Q: The target is prolyl endopeptidase from an unclassified Psychrobacter, possibly a single domain of it.

Target sequence: MKFRYARHTNNLDTIIDFYQKIIGLEKLGGFKDHNGYDGVFLGFPDQDWHMEFTYSADKANHHPDRDDLIVFYLDIEEEIKTVIERAKQADILPITSQNPYWNENGIELTDPDGFGVILTVNSLK

Starting binder: NSYKEKFSELFKELVEVARSLKKGENIEENVKKLIEILEKMIEVMKPYKKEPKAYRIYRLLNSFKLGVKYKGPDASKILEPYIKKLKELQ

Folding the sequences together gives this model.
Amino acid sequence: MKFRYARHTNNLDTIIDFYQKIIGLEKLGGFKDHNGYDGVFLGFPDQDWHMEFTYSADKANHHPDRDDLIVFYLDIEEEIKTVIERAKQADILPITSQNPYWNENGIELTDPDGFGVILTVNSLK
Amino acid sequence: NSYKEKFSELFKELVEVARSLKKGENIEENVKKLIEILEKMIEVMKPYKKEPKAYRIYRLLNSFKLGVKYKGPDASKILEPYIKKLKELQ
């Protein structure tokens, strides 16, 4: 099975900067003016998952719930620390998660579209 | 086991550059060298990314490279946790 997380956005450049430069995903490709859509693919090459973000003349209208989360599982705490430092330079600070589980087991950032993004080192549950 | 021999050679180079950085030797040159070695290691792992352990190594190498680029002259501060984990995953 392959997985794509696809979401519309009003600013591709800001989304690319967040997921590539802060979270650390790779830009896998993209397209321009494909039936009125611009798009980008983010993730790691040859994985069974990636993220797609699209932009068009029809604007995104997001109302994310605080419990609407994208969760990234990392291998070591140092990765989380370096993400936090990069985020802080971009004026993005960690927030308290609505679900108390994540306050003890990770950190939460808010992406440019208002969705929660969790970073966690979860190798033992 | 077709990546392990090349990876081991590059990992040895990585450890040597890391030792020089920890001593504060030729910082700018060694940061560039560290990034180059990490890029080579990433390329070695690319064909094997569907294997669970190889995927973890590949992802960790990308995280390490990004961390080194961000820290620049302070890259020595993040070396030990990454190197330790890469050694464990081998």
């Amino acid at each position: 099975m392959k997985f794509r997380y696809a979401r519309h956005t009003n600013n591709l450049d800001t989304i690319i900067d967040f997921y590539q430069k802060i979270i650390g995903l790779e830009k896998l490709g993209g397209f321009k003016d494909h039936n009125g859509y611009d798009g980008v693919f983010l993730g790691f090459p040859d994985q069974d998952w990636h993220m797609e973000f699209t932009y068009s003349a029809d604007k995104a209208n997001h109302h994310p719930d605080r419990d609407d989360l994208i969760v990234f599982y990392l291998d070591i705490e140092e990765e989380i620390k370096t993400v936090i430092e990069r985020a802080k330079q971009a004026d993005i600070l960690p927030i308290t998660s609505q679900n108390p589980y994540w306050n003890e087991n990770g950190i939460e950032l808010t992406d440019p579209d208002g969705f929660g993004v969790i970073l966690t080192v979860n190798s033992l549950k | 086991n077709s990546y392990k021999e090349k990876f081991s050679e590059l990992f040895k180079e990585l450890v040597e550059v890391a030792r020089s950085l920890k001593k504060g030797e030729n910082i700018e040159e060694n940061v560039k060298k560290l990034i180059e070695i990490l890029e080579k290691m990433i390329e070695v792992m690319k064909p094997y990314k569907k294997e669970p352990k190889a995927y973890r190594i590949y992802r960790l190498l990308n995280s390490f490279k990004l961390g080194v680029k961000y820290k620049g002259p302070d890259a020595s501060k993040i070396l030990e946790p990454y190197i330790k984990k890469l050694k464990e995953l081998q």

A: Every structure and binding outcome here is computed rather than measured.

Q: The binder's Tyr55, in helix 3, rests against the target's Gln47. What does Y55R do?

A: Predicted affinity increases, and the mutation is kept. Arg55 still lies against Gln47. The binder's Arg56 gains packing on the target's Asp75, while its Leu60 eases away from the target's Ile76 and Glu79. A positive charge may suit the acidic loop around Gln47, although Arg55 forms no salt bridge.

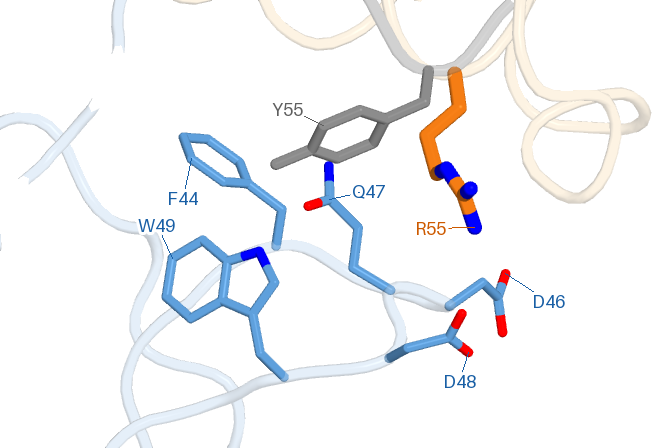
Y55R beside the target's Asp46, Gln47 and Asp48, with the old side chain gray, the new one orange and target residues blue. In every panel, a dashed line is a polar contact in that particular model; some don't hold up in repeat predictions, and the text doesn't count them.

Q: Leu60, in the same helix, now only grazes the target's Asp75 and Glu79. How does L60K fare?

A: It ranks far lower than the best design so far, with no reliable binding pose. Lysine looks like a natural partner for those acids, but leucine may be needed for the binder's own hydrophobic packing.

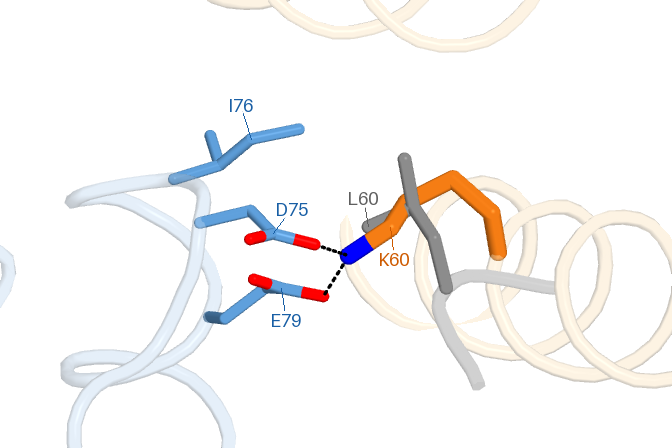
L60K with the target's Asp75, Ile76 and Glu79.

Q: What about S2N, in the binder's opening loop, where Ser2 has no lasting contact with the target?

A: Predicted binding is about the same. Asn2 makes no stable contact either, and serine stays.

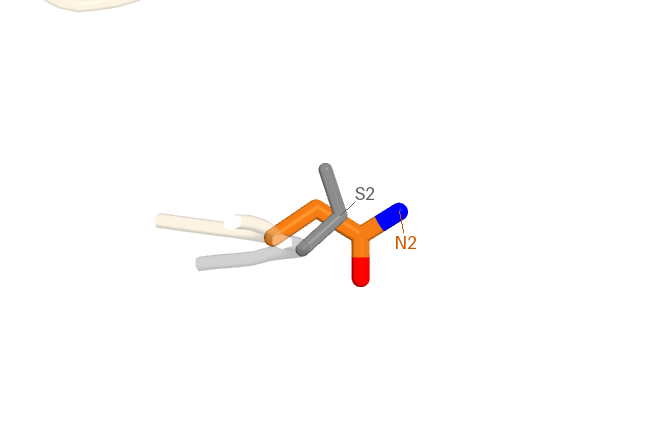
S2N, with no target residue close enough to draw.

Q: Glu5, in helix 1, is also off the interface. Does reversing its charge with E5K matter?

A: The calculation is essentially indifferent. Lys5 finds no partner on the target, and the mutation is not kept.

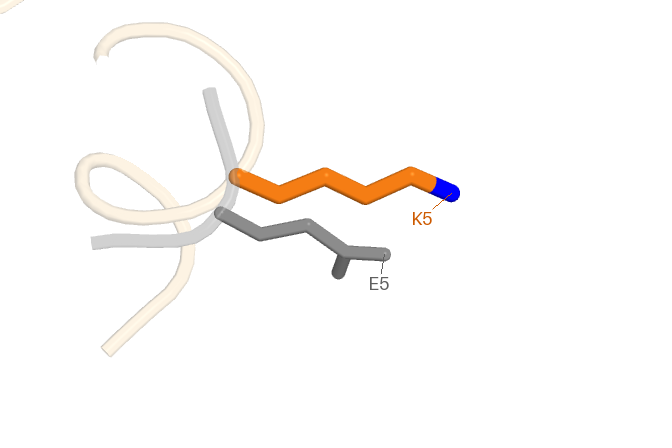
E5K, with no target residue in range.

Q: Lys77, in helix 4, just brushes the target's Glu78. What happens with K77E?

A: The rank hardly moves, so lysine remains. Glu77 brushes the same residue, probably too lightly for its charge to matter.

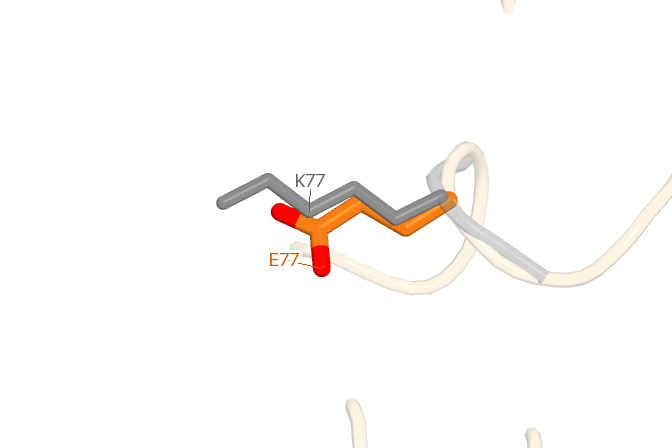
K77E, with no target residue near enough to show.

Q: Arg59, in helix 3, lies against the target's Phe44 and forms salt bridges with its Asp75 and Glu79. What does R59K do?

A: Predicted affinity decreases sharply, and no dependable pose emerges. The charge is unchanged, so the likely loss is arginine's broad, flat guanidinium group, which can span neighboring carboxylates better than lysine's amine.

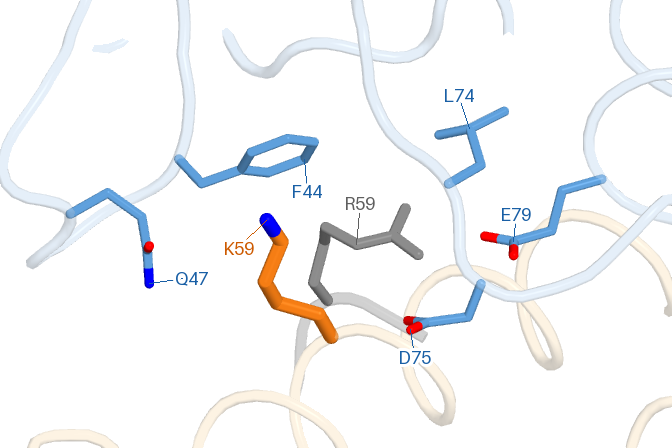
R59K among the target's Phe44, Asp75 and Glu79.

Q: And L60N, at the leucine that skims the target's Asp75 and Glu79?

A: It is strongly disfavored by the calculation, which cannot place the binder with confidence. Asparagine is near leucine in size but polar, which again suggests a need for hydrophobic character.

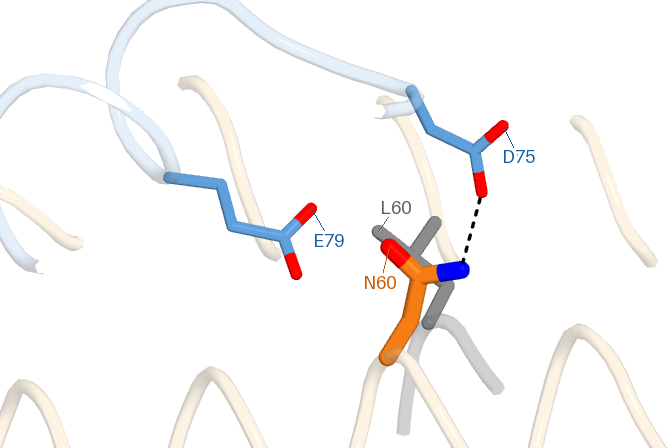
L60N near the target's Asp75 and Glu79.

Q: Consider E5K+P47K+Y70F. Glu5 and Pro47, the latter in helix 2, are off the interface, while Tyr70 in helix 3 leans on the target's Arg86 and Gln89.

A: This design is inferior by the score. The pose shifts, and Phe70 rests on the target's Glu85 instead. The binder's Lys49 leaves the target's Pro45 and Asp46 for a salt bridge with Glu26, and Arg55 picks up the target's Phe44 and a hydrogen bond to its Pro45 backbone. The new arrangement seems a poorer fit, but no single mutation can be blamed.

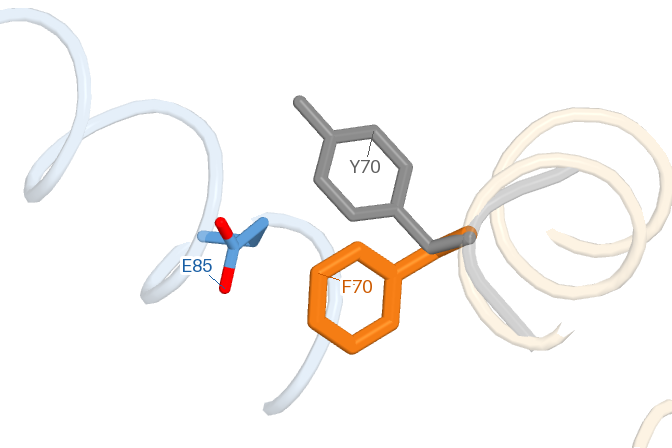
Y70F near the target's Glu85, with the old binder superimposed on the new pose.

Q: How about K32E+Y70F+P73L? Lys32 in helix 2 and Pro73 in a loop have no stable target contacts, and Tyr70 lies on the target's Arg86 and Gln89.

A: Predicted binding is stronger, and all three mutations are carried forward. Phe70 covers the target's Glu85 as well as Arg86 and Gln89, although the binder's Tyr58 loses its hydrogen bond to the target's Glu26. Glu32 and Leu73 stay off the interface. The ring may suit the aliphatic stems of those helix residues, but Y70F also appeared in the previous design, so the credit belongs to the combination.

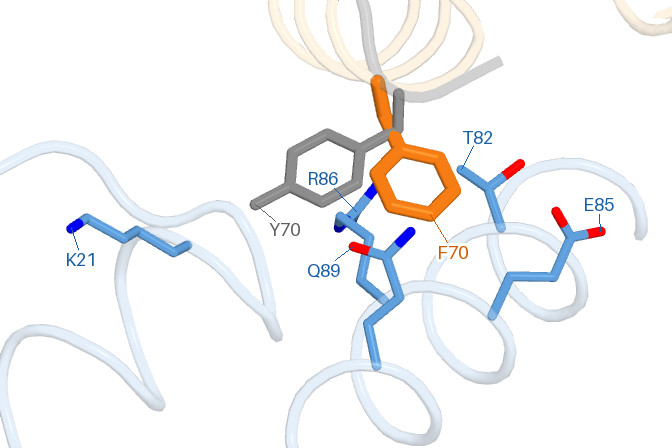
Y70F with the target's Glu85, Arg86 and Gln89.

Q: In helix 3, Tyr58 touches the target's Pro45, Phe70 covers its Glu85, Arg86 and Gln89, and Lys71 forms a salt bridge with that Glu85. What comes of Y58L+F70I+K71I?

A: It ranks far lower. Leu58 touches the target's Asp46 instead, Ile70 retains only Arg86, and Ile71 has no stable contact. The binder's Leu66 also loses Arg86, while Arg55 gains a backbone hydrogen bond with the target's Gln47. Giving up aromatic surface and a charge pair together probably explains the drop.

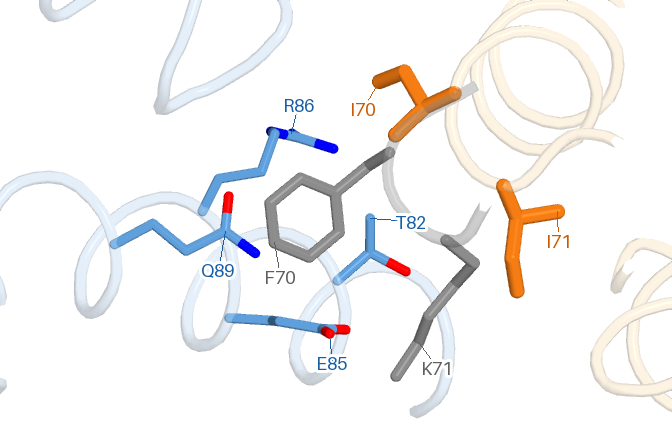
F70I and K71I facing the target's Glu85, Arg86 and Gln89.

Q: Take K49R+S63G+F70Y. Lys49, in a loop, pairs with the target's Asp46. Ser63, in helix 3, hydrogen-bonds to the target's Glu79, and Phe70 lies across its Glu85, Arg86 and Gln89.

A: Predicted binding is much weaker, and the pose is uncertain. Glycine removes the hydroxyl and tends to loosen helices, so it is a plausible culprit, but the mutations are not separated here.

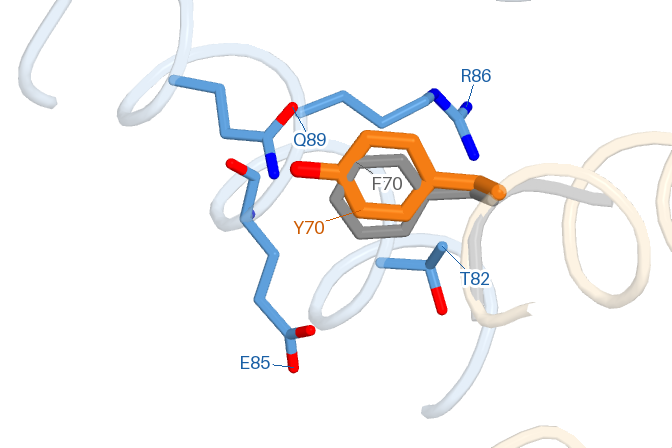
F70Y near the target's Glu85, Arg86 and Gln89, overlaid on the earlier design's pose.

Q: Arg59 still contacts the target's Phe44, Asp75 and Glu79. How does R59K do in the best design so far?

A: Predicted affinity again decreases steeply, without a trustworthy pose. The same result in a different background supports the idea that arginine's shape matters as well as its charge.

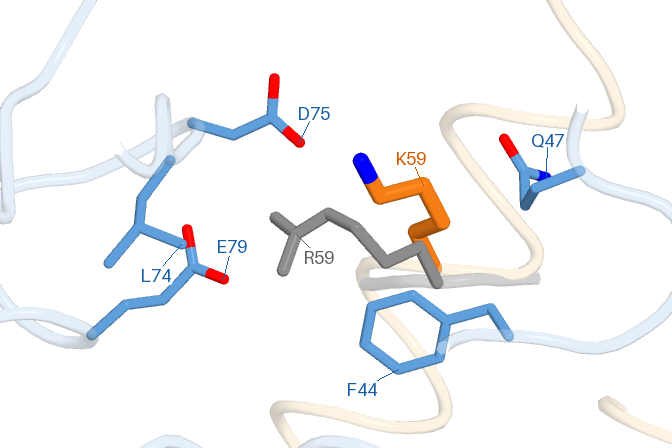
R59K with the target's Phe44, Leu74, Asp75 and Glu79.

Q: What about P47K alone, at the helix 2 proline with no lasting target contact?

A: This design is superior by the score and becomes the best design so far. Lys47 has no stable contact either, but the binder's Tyr58 regains its hydrogen bond to the target's Glu26. Removing proline may let the nearby backbone settle differently. The same mutation was part of a design that ranked lower, so its effect may depend on context.

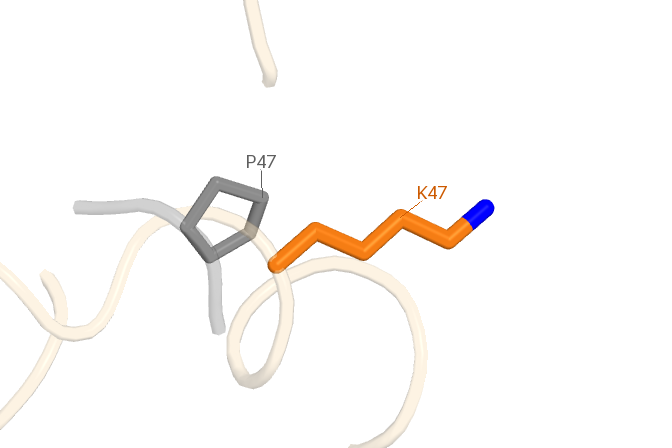
P47K, with no target residue close enough to appear.

Q: Lys49 forms a salt bridge with the target's Asp46, while Ile78 and Pro81 in helix 4 sit against the target's Glu78. What does K49R+I78N+P81V do?

A: The calculation disfavors it heavily and finds no convincing pose. Asparagine may spoil the nonpolar contact with the stem of Glu78, and valine may reshape helix 4. K49R has now appeared in two large declines, though never alone.

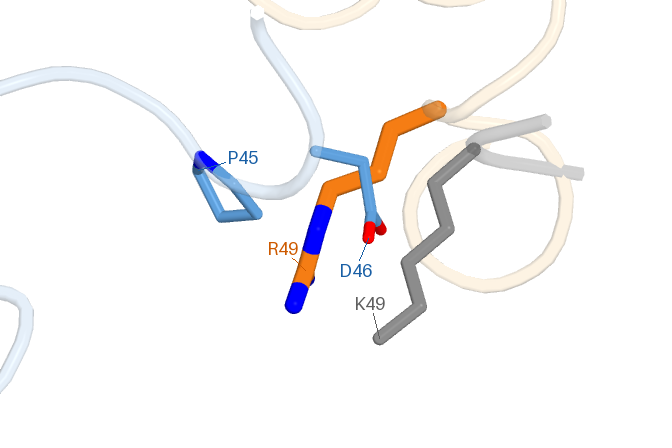
K49R by the target's Pro45 and Asp46, superimposed on the earlier design's pose.

Q: And L60F+F70E+Y82F? Leu60 skims the target's Asp75 and Glu79, Phe70 covers its Glu85, Arg86 and Gln89, and Tyr82 in helix 4 rests on its Ile76, Glu78 and Glu79.

A: It ranks much lower, with no well-defined pose. Glu70 could be repelled by the target's Glu85, Phe60 could crowd its neighbors, and Phe82 lacks a hydroxyl beside an acidic patch. Any of these might contribute.

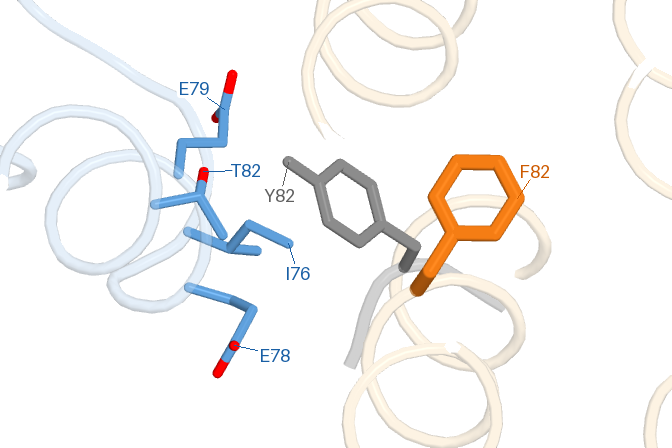
Y82F with the target's Ile76, Glu78 and Glu79, laid over the earlier design's pose.

Q: How does L60F+L66K+F70R compare? Leu60 is at the fringe of the target's Asp75 and Glu79, while Leu66 in helix 3 and Phe70 both lean on its Arg86.

A: Predicted binding is far weaker, and the binder has no reliable placement. Positive charges replacing hydrophobic groups beside Arg86 could be repelled, though L60F may share the blame.

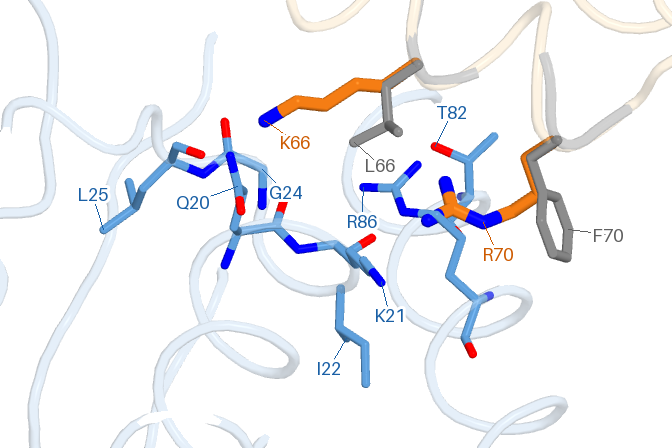
F70R and L66K near the target's Lys21, Thr82 and Arg86, overlaid on the earlier design's pose.

Q: What happens with L60R, given leucine's light touch on the target's Asp75 and Glu79?

A: It is far inferior by the score, and no credible pose results. As with lysine, the nearby acids apparently cannot make up for losing leucine.

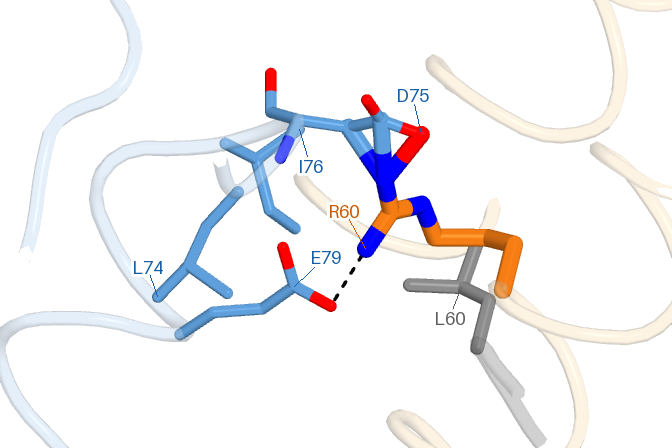
L60R beside the target's Asp75, Ile76 and Glu79.

Q: Lys71 forms a salt bridge with the target's Glu85. What is the effect of K71R?

A: Predicted affinity decreases greatly. Yet Arg71 pairs with both Glu78 and Glu85 on the target, Arg55 gains a salt bridge with the target's Asp48, and Tyr58 gains packing on its Phe44. The contacts do not explain this result, a reminder that extra salt bridges need not improve a design.

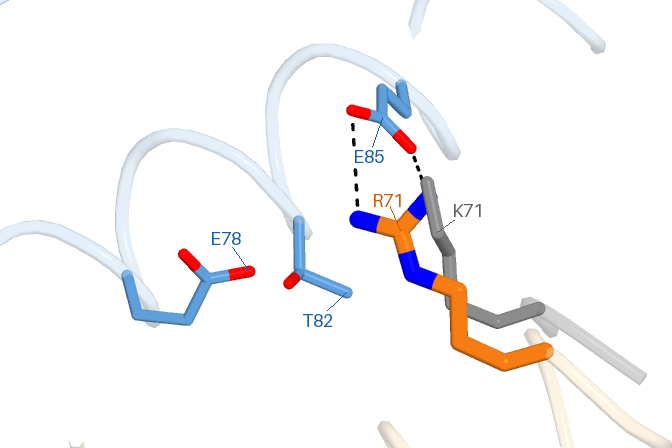
K71R with the target's Glu78, Thr82 and Glu85.

Q: And L60I, at the leucine that grazes the target's Asp75 and Glu79?

A: It ranks lower, though less drastically than the polar replacements. Ile60 presses on the target's Asp75, and Lys49 gains contact with the target's Pro45. Staying hydrophobic probably preserves a pose, but isoleucine branches next to the backbone and may fit the helix less well.

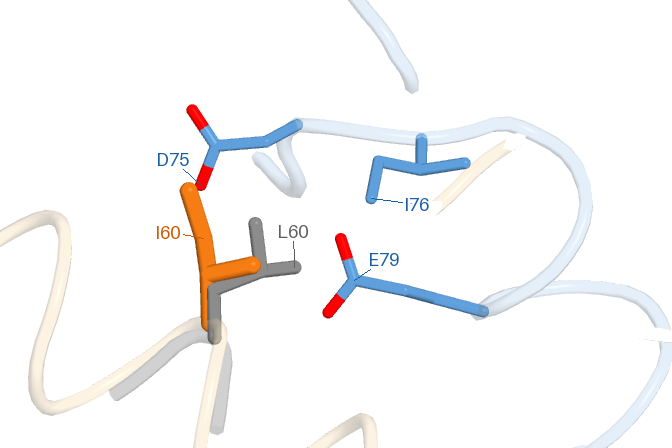
L60I near the target's Asp75, Ile76 and Glu79.

Q: Which design is best overall?

A: The one carrying K32E+P47K+Y55R+Y70F+P73L. It ranks far higher than the starting binder, and its interface is predicted with confidence.

Final binder: NSYKEKFSELFKELVEVARSLKKGENIEENVEKLIEILEKMIEVMKKYKKEPKARRIYRLLNSFKLGVKFKGLDASKILEPYIKKLKELQ

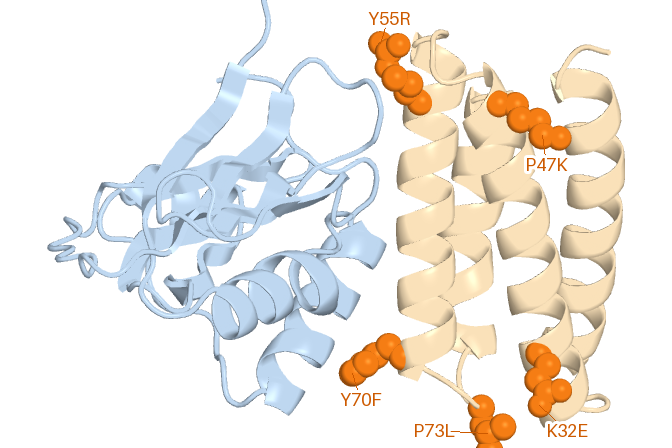
The whole final complex, with the target pale blue, the binder pale orange and side chains that differ from the start as orange spheres.

Q: What does this target want from a binder?

A: The predictions favor positive side chains of particular shapes against its acidic surface, mostly from helix 3. The clearest cases are the binder's Arg59, spanning the target's Asp75 and Glu79, and Lys71, paired with the target's Glu85. Arginine is also preferred to tyrosine at binder position 55, beside the target's Asp46. The binder's Lys49 and Arg56 add salt bridges to the target's Asp46 and Asp75, while the hydroxyls of Tyr58 and Ser63 reach the target's Glu26 and Glu79.

Nonpolar packing completes the modelled interface. The binder's Leu66 and Phe70 lie against the target helix around Arg86, and in helix 4, Ile78, Pro81, Tyr82 and Lys85 cover the target's stretch from Asp75 to Glu79. Evidence for these positions comes from contacts or combined mutations, so it is less certain. Off the interface, lysine is favored over proline at binder position 47 in this background.

The calculations argue against exchanging arginine and lysine at binder positions 59 and 71, and against replacing Leu60, especially with a polar or charged residue, however slight its target contact looks. More tentatively, they disfavor glycine at 63 and charged side chains at 66 and 70.